# Nanobody substitutions against the IS66 accessory protein TnpB

The target is the bacterial IS66 family insertion sequence element accessory protein TnpB.

Target sequence: MIAADLANVQVWVATTPVDMRKSFDGLAEVVRSFLGHDPLSGSLFVFRNKGGHLVKILWWDRDGLAIYYKRLERGEFQFPRTGKPVIEISPEQLLRLLSGLNVKASKVA

Starting nanobody, numbered sequentially along the chain: QLQLVESGGGLVQAGGSMRLSCAASRNVADEIVGWHRQAPGKQRELVAKIYKDYIDYADSVKGRFTISRDNTKNTVYLQMNSLKVEDTAVYYCAALRMESLESYWGQGTQVTVSS

Structure prediction before any mutation:
């Protein structure tokens, strides 16, 4: 993923946990049929497990679907808490989310 | 297991209205429930979805279609107003449990809009 391309990419986050046994086709089906987005669009689609320590990011990368899969060894990813089933976040918010820091984090005023 | 049964489809003249019902065999209040449609020769598309208090529509139906829910009857509705010939399709109800990514689909109900 090129840094310039990230600045223009849309990022969609599933707001409730999902079963991480799902892979390329299973997650793409969720995106298309239930989140209302195109899994082939080049947008990033972000999912987490119930424990909050696993994240998968699904996107179309030129000639195939790709998954970025990360496990935190301590703590939980700090996902947005909202009643919507999917929300858009900025690339900068995604980078903070992927940092995984949840200890002594300061609230932003 | 979750069973979904659609009803309420049929023939209607353009400009008319119709309400579809999706009866669920159990409570679906904590699942994403959506209405999809598939016109002949086209791919299936999500038309409307409801999750708790959040509702979203495809651009092609905004202002004409309304999704709603009756938790006492485990039923989700799609009210379709100002119908157009291009709304002709088989309409499917689907539910998704986000925790497991298991989806459940009804058999569909035909909606035909005549000019």
């Amino acid at each position: 993923m090129i840094a310039a391309d990230l600045a223009n990419v849309q990022v969609w986050v599933a707001t409730t946990p999902v079963d991480m046994r799902k892979s390329f086709d299973g997650l793409a089906e969720v995106v298309r049929s239930f989140l209302g987005h195109d899994p082939l669009s080049g947008s990033l689609f972000v999912f987490r497990n119930k424990g909050g320590h696993l994240v998968k990011i699904l996107w179309w990368d030129r000639d195939g679907l790709a998954i970025y899969y990360k496990r935190l060894e301590r703590g939980e990813f700090q996902f947005p808490r909202t009643g919507k089933p999917v929300i858009e976040i900025s690339p900068e918010q995604l980078l903070r989310l992927l940092s995984g820091l949840n200890v002594k984090a300061s609230k932003v005023a | 297991q979750l069973q979904l049964v659609e009803s309420g489809g049929g023939l209607v003249q353009a400009g008319g209205s119709m309400r579809l019902s999706c009866a669920a065999s159990r409570n679906v209040a904590d699942e994403i429930v959506g209405w999809h449609r598939q016109a002949p020769g086209k791919q299936r598309e999500l038309v409307a979805k409801i999750y708790k208090d959040y509702i979203d529509y495809a651009d092609s139906v905004k202002g004409r279609f309304t999704i709603s829910r009756d938790n006492t009857k485990n039923t989700v509705y799609l009210q379709m107003n100002s119908l157009k010939v291009e709304d002709t399709a088989v309409y499917y109800c689907a539910a998704l449990r986000m925790e497991s990514l298991e989806s459940y689909w009804g058999q569909g109900t035909q909606v035909t809009v005549s000019s």

All structures and binding changes here are computational predictions, not measurements.

1. Tyr51Trp enlarges an aromatic residue in the binder's CDR2. The starting design has no reliable placement on the target, so the tyrosine's contacts are unknown. With Tyr51Trp, the binder is predicted to bind more avidly, and this variant becomes the running best. Trp51 lies against target loop residues Thr16, Gly83, Lys84 and Pro85. Its broad indole ring probably anchors the binder by spanning the two loops.

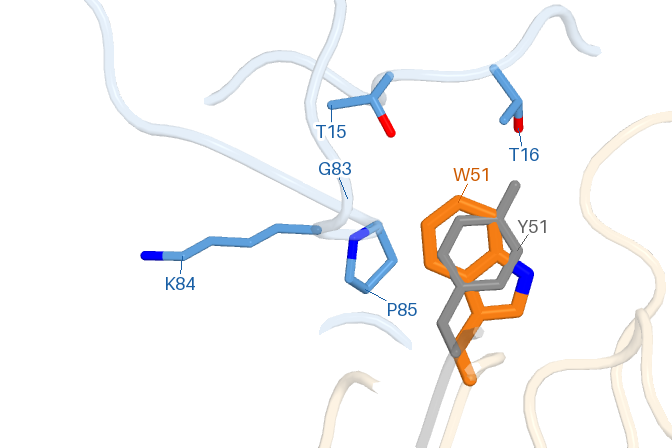
Tyr51Trp beside target Thr16, Gly83, Lys84 and Pro85, with the old side chain gray, the new one orange and target residues blue. Each close-up shows one of several predicted models, with close polar atoms joined by dashes; the text goes by what most predictions agree on, which may be fewer bonds.

2. Consider Glu99Asp, which shortens a CDR3 residue whose backbone hydrogen-bonds to that of target Asp19. Relative to the running best, predicted affinity is essentially unchanged, and Glu99 stays. Asp99 only grazes target Pro17, Val18 and Asp19, so the length of this acidic side chain seems to matter little.

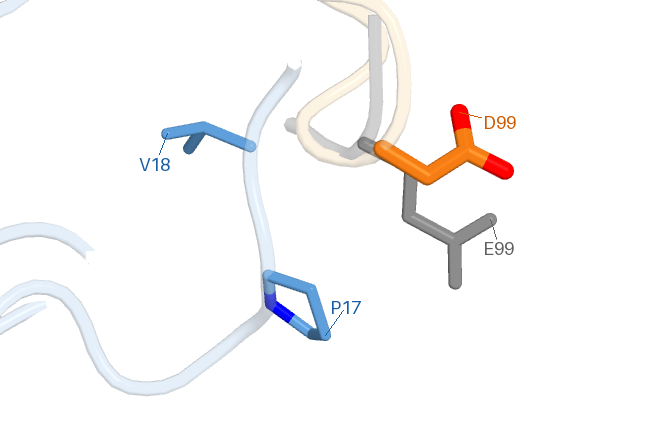
Glu99Asp beside target Pro17 and Val18.

3. Lys49Ser replaces a CDR2 lysine that hydrogen-bonds to the backbone of target Leu35. If you make this substitution, predicted binding goes down, so Lys49 is kept. The variant cannot be placed reliably. Serine can also donate a hydrogen bond, but is probably too short to reach the same partner.

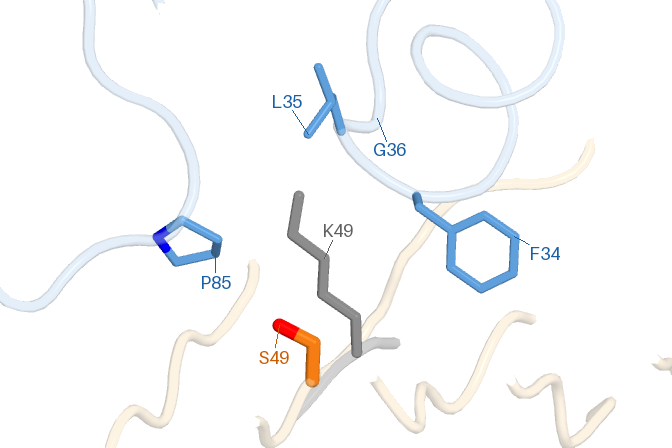
Lys49Ser beside target Phe34, Leu35, Gly36 and Pro85.

4. Leu96Phe puts an aromatic ring in CDR3, where leucine rests against Val30 and Phe34 of the target helix. The prediction marks it as affinity-reducing, and it is dropped. No dependable binding arrangement emerges, perhaps because the larger, rigid ring fits poorly against the helix.

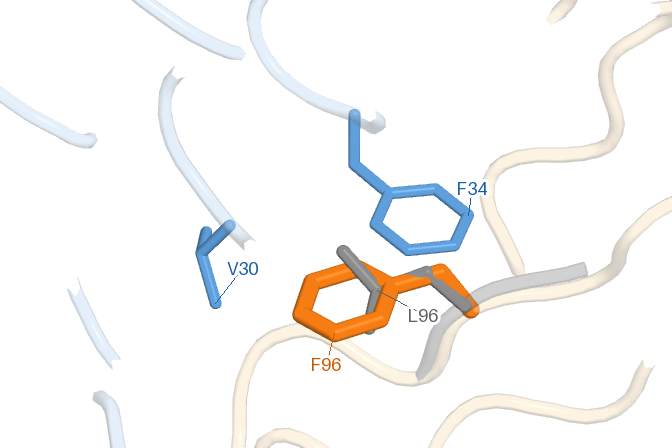
Leu96Phe beside target Val30 and Phe34.

5. Asp53Ser removes a negative charge from a CDR2 position with no persistent target contact. In sum, it is a neutral change in predicted binding, and Asp53 stays. Serine finds no lasting partner either, which suggests that this position contributes little to the interface.

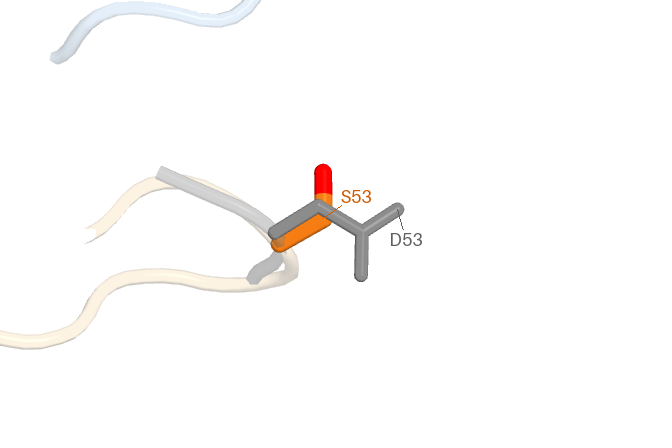
Asp53Ser, with no target residue near enough to draw.

6. Trp51Gln exchanges the CDR2 indole lying against target Thr16, Gly83, Lys84 and Pro85 for a flexible amide. With Trp51Gln, the binder is expected to bind far less avidly, and Trp51 is retained. The complex becomes uncertain, as it is with tyrosine here. The site seems to need a broad, flat surface that neither smaller residue supplies.

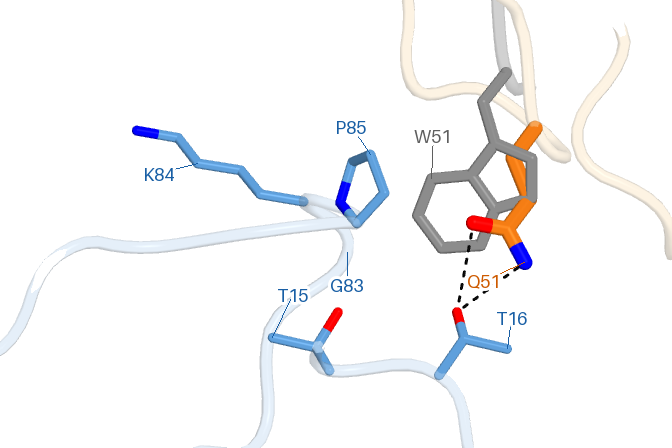
Trp51Gln beside target Thr16, Gly83, Lys84 and Pro85.

7. Consider Ala94Trp, at a CDR3 position whose methyl group touches target Phe34. Relative to the running best, modelled affinity is sharply lowered, so Ala94 stays. The variant has no convincing placement. Alanine probably occupies a tight space, where tryptophan would push the proteins apart.

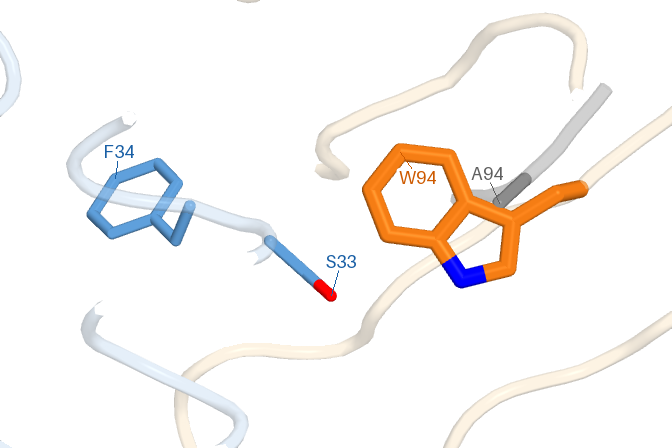
Ala94Trp beside target Ser33 and Phe34.

8. Tyr54Ile replaces the CDR2 ring that leans on target Lys84 and Pro85 with a branched aliphatic group. If you make this substitution, computed binding drops steeply, and the running best stands. No reliable contacts can be assigned. Aromatic faces pair well with proline rings and the carbon chain of lysine, and hydrophobicity alone apparently cannot replace that fit.

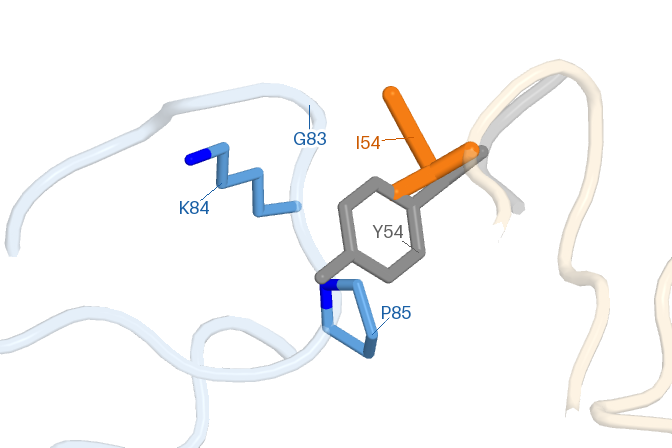
Tyr54Ile beside target Gly83, Lys84 and Pro85.

9. Tyr54Arg puts a long, positively charged side chain in place of the same tyrosine on target Lys84 and Pro85. It is predicted to be strongly affinity-reducing, and Tyr54 is kept. The binder again lacks a settled position. Repulsion from target Lys84 may contribute, but losing the tyrosine ring would explain both this result and the one for isoleucine.

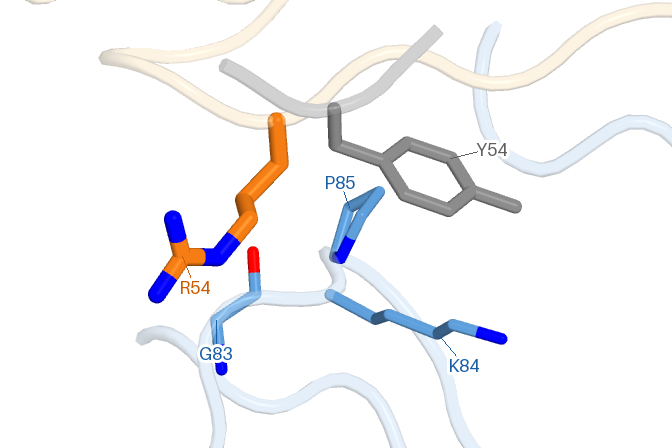
Tyr54Arg beside target Gly83, Lys84 and Pro85.

10. Ile32Arg introduces a charge in CDR1, where isoleucine lightly brushes target Phe34 and Pro85. The predicted result is a major setback, so Ile32 stays. The variant yields no trustworthy complex. Even a lightly touching residue can be constrained, and arginine is probably too long and polar for these nonpolar neighbors.

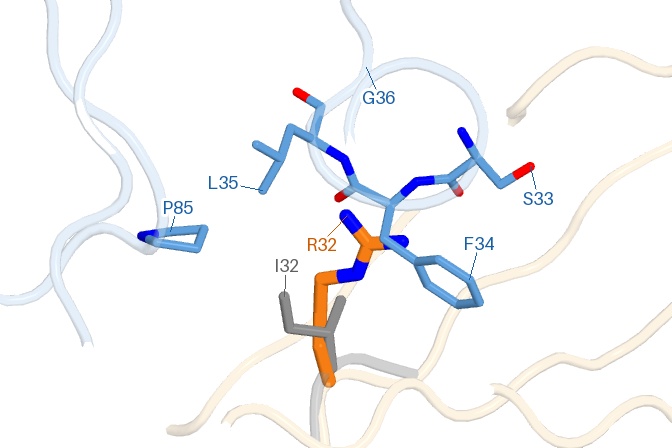
Ile32Arg, overlaid on the earlier design's pose, beside target Ser33, Phe34, Leu35, Gly36 and Pro85.

11. Leu96Ile moves the branch point of the CDR3 side chain that meets target Val30 and Phe34. With Leu96Ile, the binder is predicted to bind more avidly, making this the running best. Ile96 keeps the contact with target Phe34, while binder Met98 now lies against target Val30. Given the result with phenylalanine, the gain plausibly comes from a compact shape that lets neighboring residues settle onto the helix.

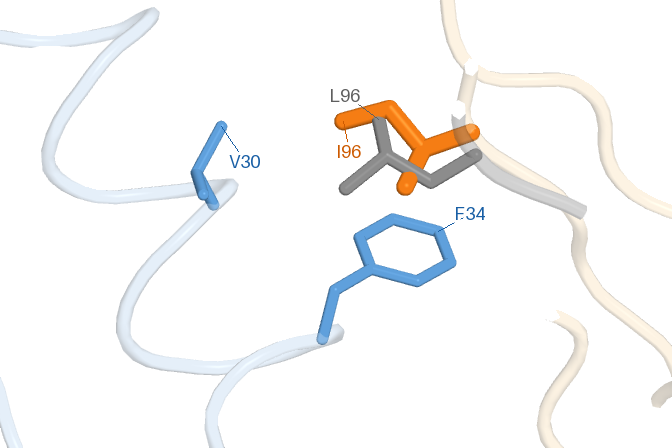
Leu96Ile beside target Val30 and Phe34.

12. Consider Glu99Pro, at the CDR3 position that shares a backbone hydrogen bond with target Asp19. Relative to the running best, predicted affinity is greatly lowered, and Glu99 is retained. The binder's placement becomes uncertain. Unlike glutamate and the tolerated aspartate, proline has no backbone NH and restricts the loop's shape, either of which could disrupt the pairing.

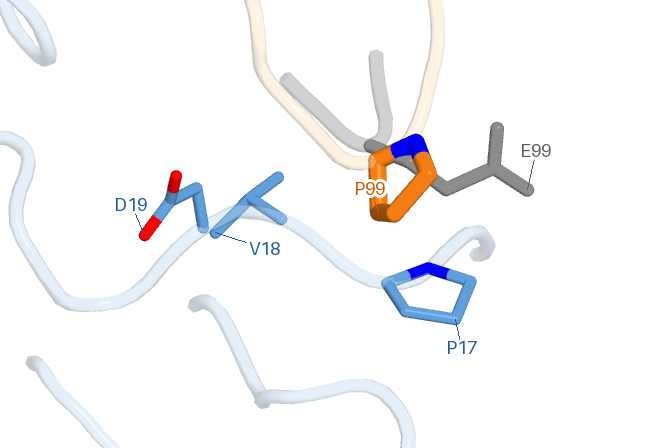
Glu99Pro beside target Pro17, Val18 and Asp19.

13. Ile55Thr/Glu99Pro changes both a CDR2 residue with no lasting target contact and the CDR3 residue bonded to the backbone of target Asp19. If you make both substitutions, predicted binding falls a long way, and neither is carried forward. There is no dependable complex to inspect. Glu99Pro alone produces a large loss in variant 12, so it is the likely cause, and the effect of Ile55Thr remains unknown.

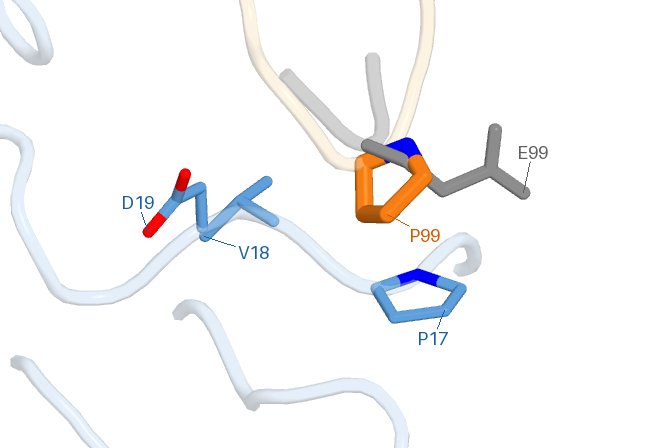
Glu99Pro from the double substitution, beside target Pro17, Val18 and Asp19.

14. Leu101Met places a longer, unbranched side chain in CDR3, where leucine touches target Val18, Lys22 and Val30. The prediction marks it as affinity-enhancing, and the variant becomes the running best. Met101 keeps those partners and adds target Asp19 and Leu27. Its flexibility probably lets it reach farther between the target's loop and helix while preserving nonpolar contact.

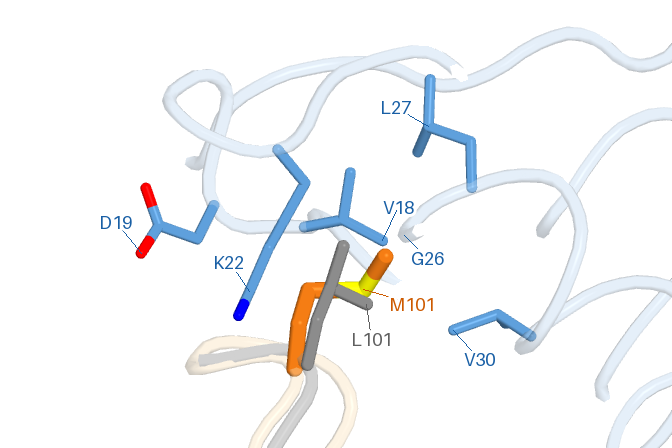
Leu101Met beside target Val18, Asp19, Lys22, Gly26, Leu27 and Val30.

15. Glu99Pro is now made in the binder carrying Met101, where Glu99 rests on target Pro17 as well as pairing with the backbone of target Asp19. In sum, it is a severe setback for predicted binding, and Glu99 stays. No reliable placement is found. The added contacts nearby apparently cannot compensate for proline's effect on the backbone.

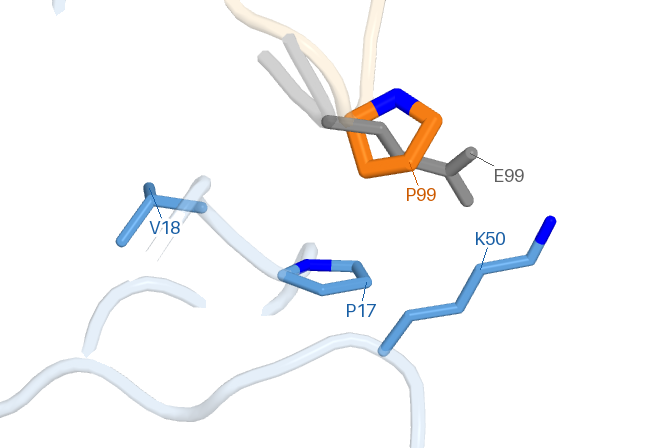
Glu99Pro beside target Pro17, Val18 and Lys50.

16. Ala94Ile/Met98His alters two CDR3 residues: the alanine against target Phe34 and the methionine against target Val18 and Val30. With this pair, the binder is expected to bind far less avidly, and both substitutions are dropped. The new contacts cannot be established. Isoleucine may crowd position 94, as tryptophan seems to, and the more polar histidine may suit the two valines poorly. Neither is tested alone, so the loss cannot be assigned to one.

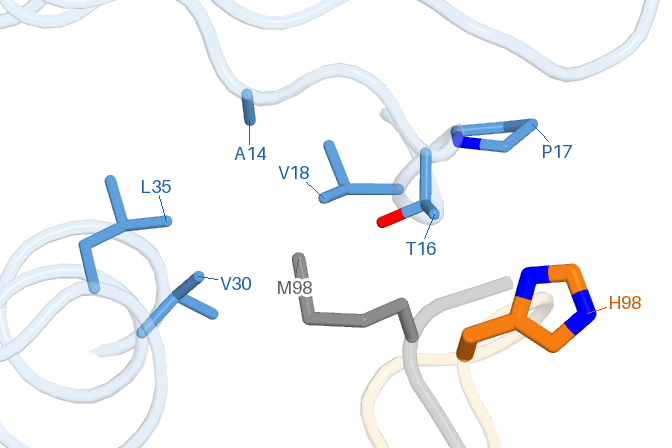
Met98His beside target Ala14, Thr16, Pro17, Val18, Val30 and Leu35.

17. Consider Glu31Tyr/Ile55Thr, which changes a CDR1 and a CDR2 residue, neither in persistent contact with the target. Relative to the running best, predicted affinity is raised, and both substitutions are kept. Neither new residue makes a lasting contact, although binder Ile32 now sits more firmly against target Pro85. An indirect effect on loop shape is possible, but the contacts do not explain the gain or show which substitution is responsible.

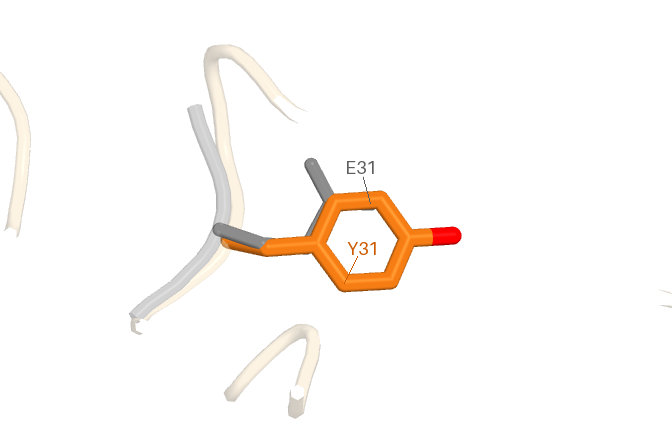
Glu31Tyr, with no target residue near enough to draw.

The best design overall is variant 17, which carries Glu31Tyr/Tyr51Trp/Ile55Thr/Leu96Ile/Leu101Met. It is predicted to bind far better than the starting nanobody, and its interface is modelled with confidence.

Final sequence: QLQLVESGGGLVQAGGSMRLSCAASRNVADYIVGWHRQAPGKQRELVAKIWKDYTDYADSVKGRFTISRDNTKNTVYLQMNSLKVEDTAVYYCAAIRMESMESYWGQGTQVTVSS

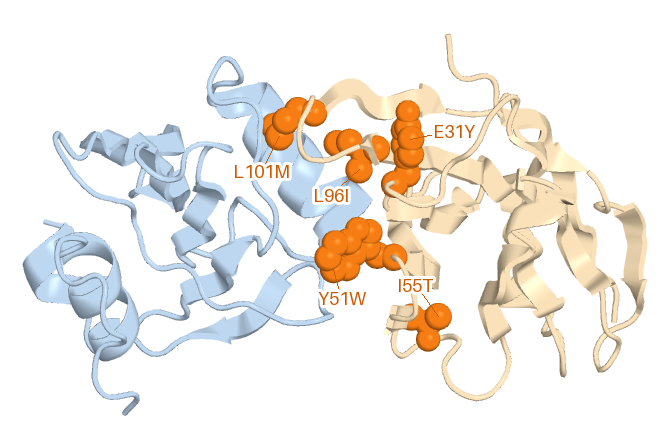
The final complex, with the target pale blue, the binder pale orange and side chains that differ from the start as orange spheres.

The predictions favor a binder that covers the target helix around Val30 and Phe34 and holds the neighboring loops. At target Lys84 and Pro85, they favor aromatic residues in CDR2: tryptophan at 51, which also reaches target Thr16, and tyrosine at 54. Binder Lys49 supplies a long hydrogen-bond donor for the backbone of target Leu35.

Around target Phe34, small or compact nonpolar side chains fare best, namely binder Ile32, Ala94 and Ile96. Flexible methionines at binder positions 98 and 101 cover target Val18 and Val30, with the evidence clearest for 101. Binder position 99 appears to need a backbone able to pair with the target loop. In the final model, Glu99 makes backbone hydrogen bonds with target Pro17 and Asp19, plus a salt bridge to target Lys50. Binder Ser103 also touches target Phe34, and framework residues His36 and Trp105 meet target Ser33, but these positions are untested.

The predictions argue against proline at binder position 99, bulky aromatics at 94 or 96, arginine at 32, shortening Lys49 to serine, and giving up the rings at 51 or 54.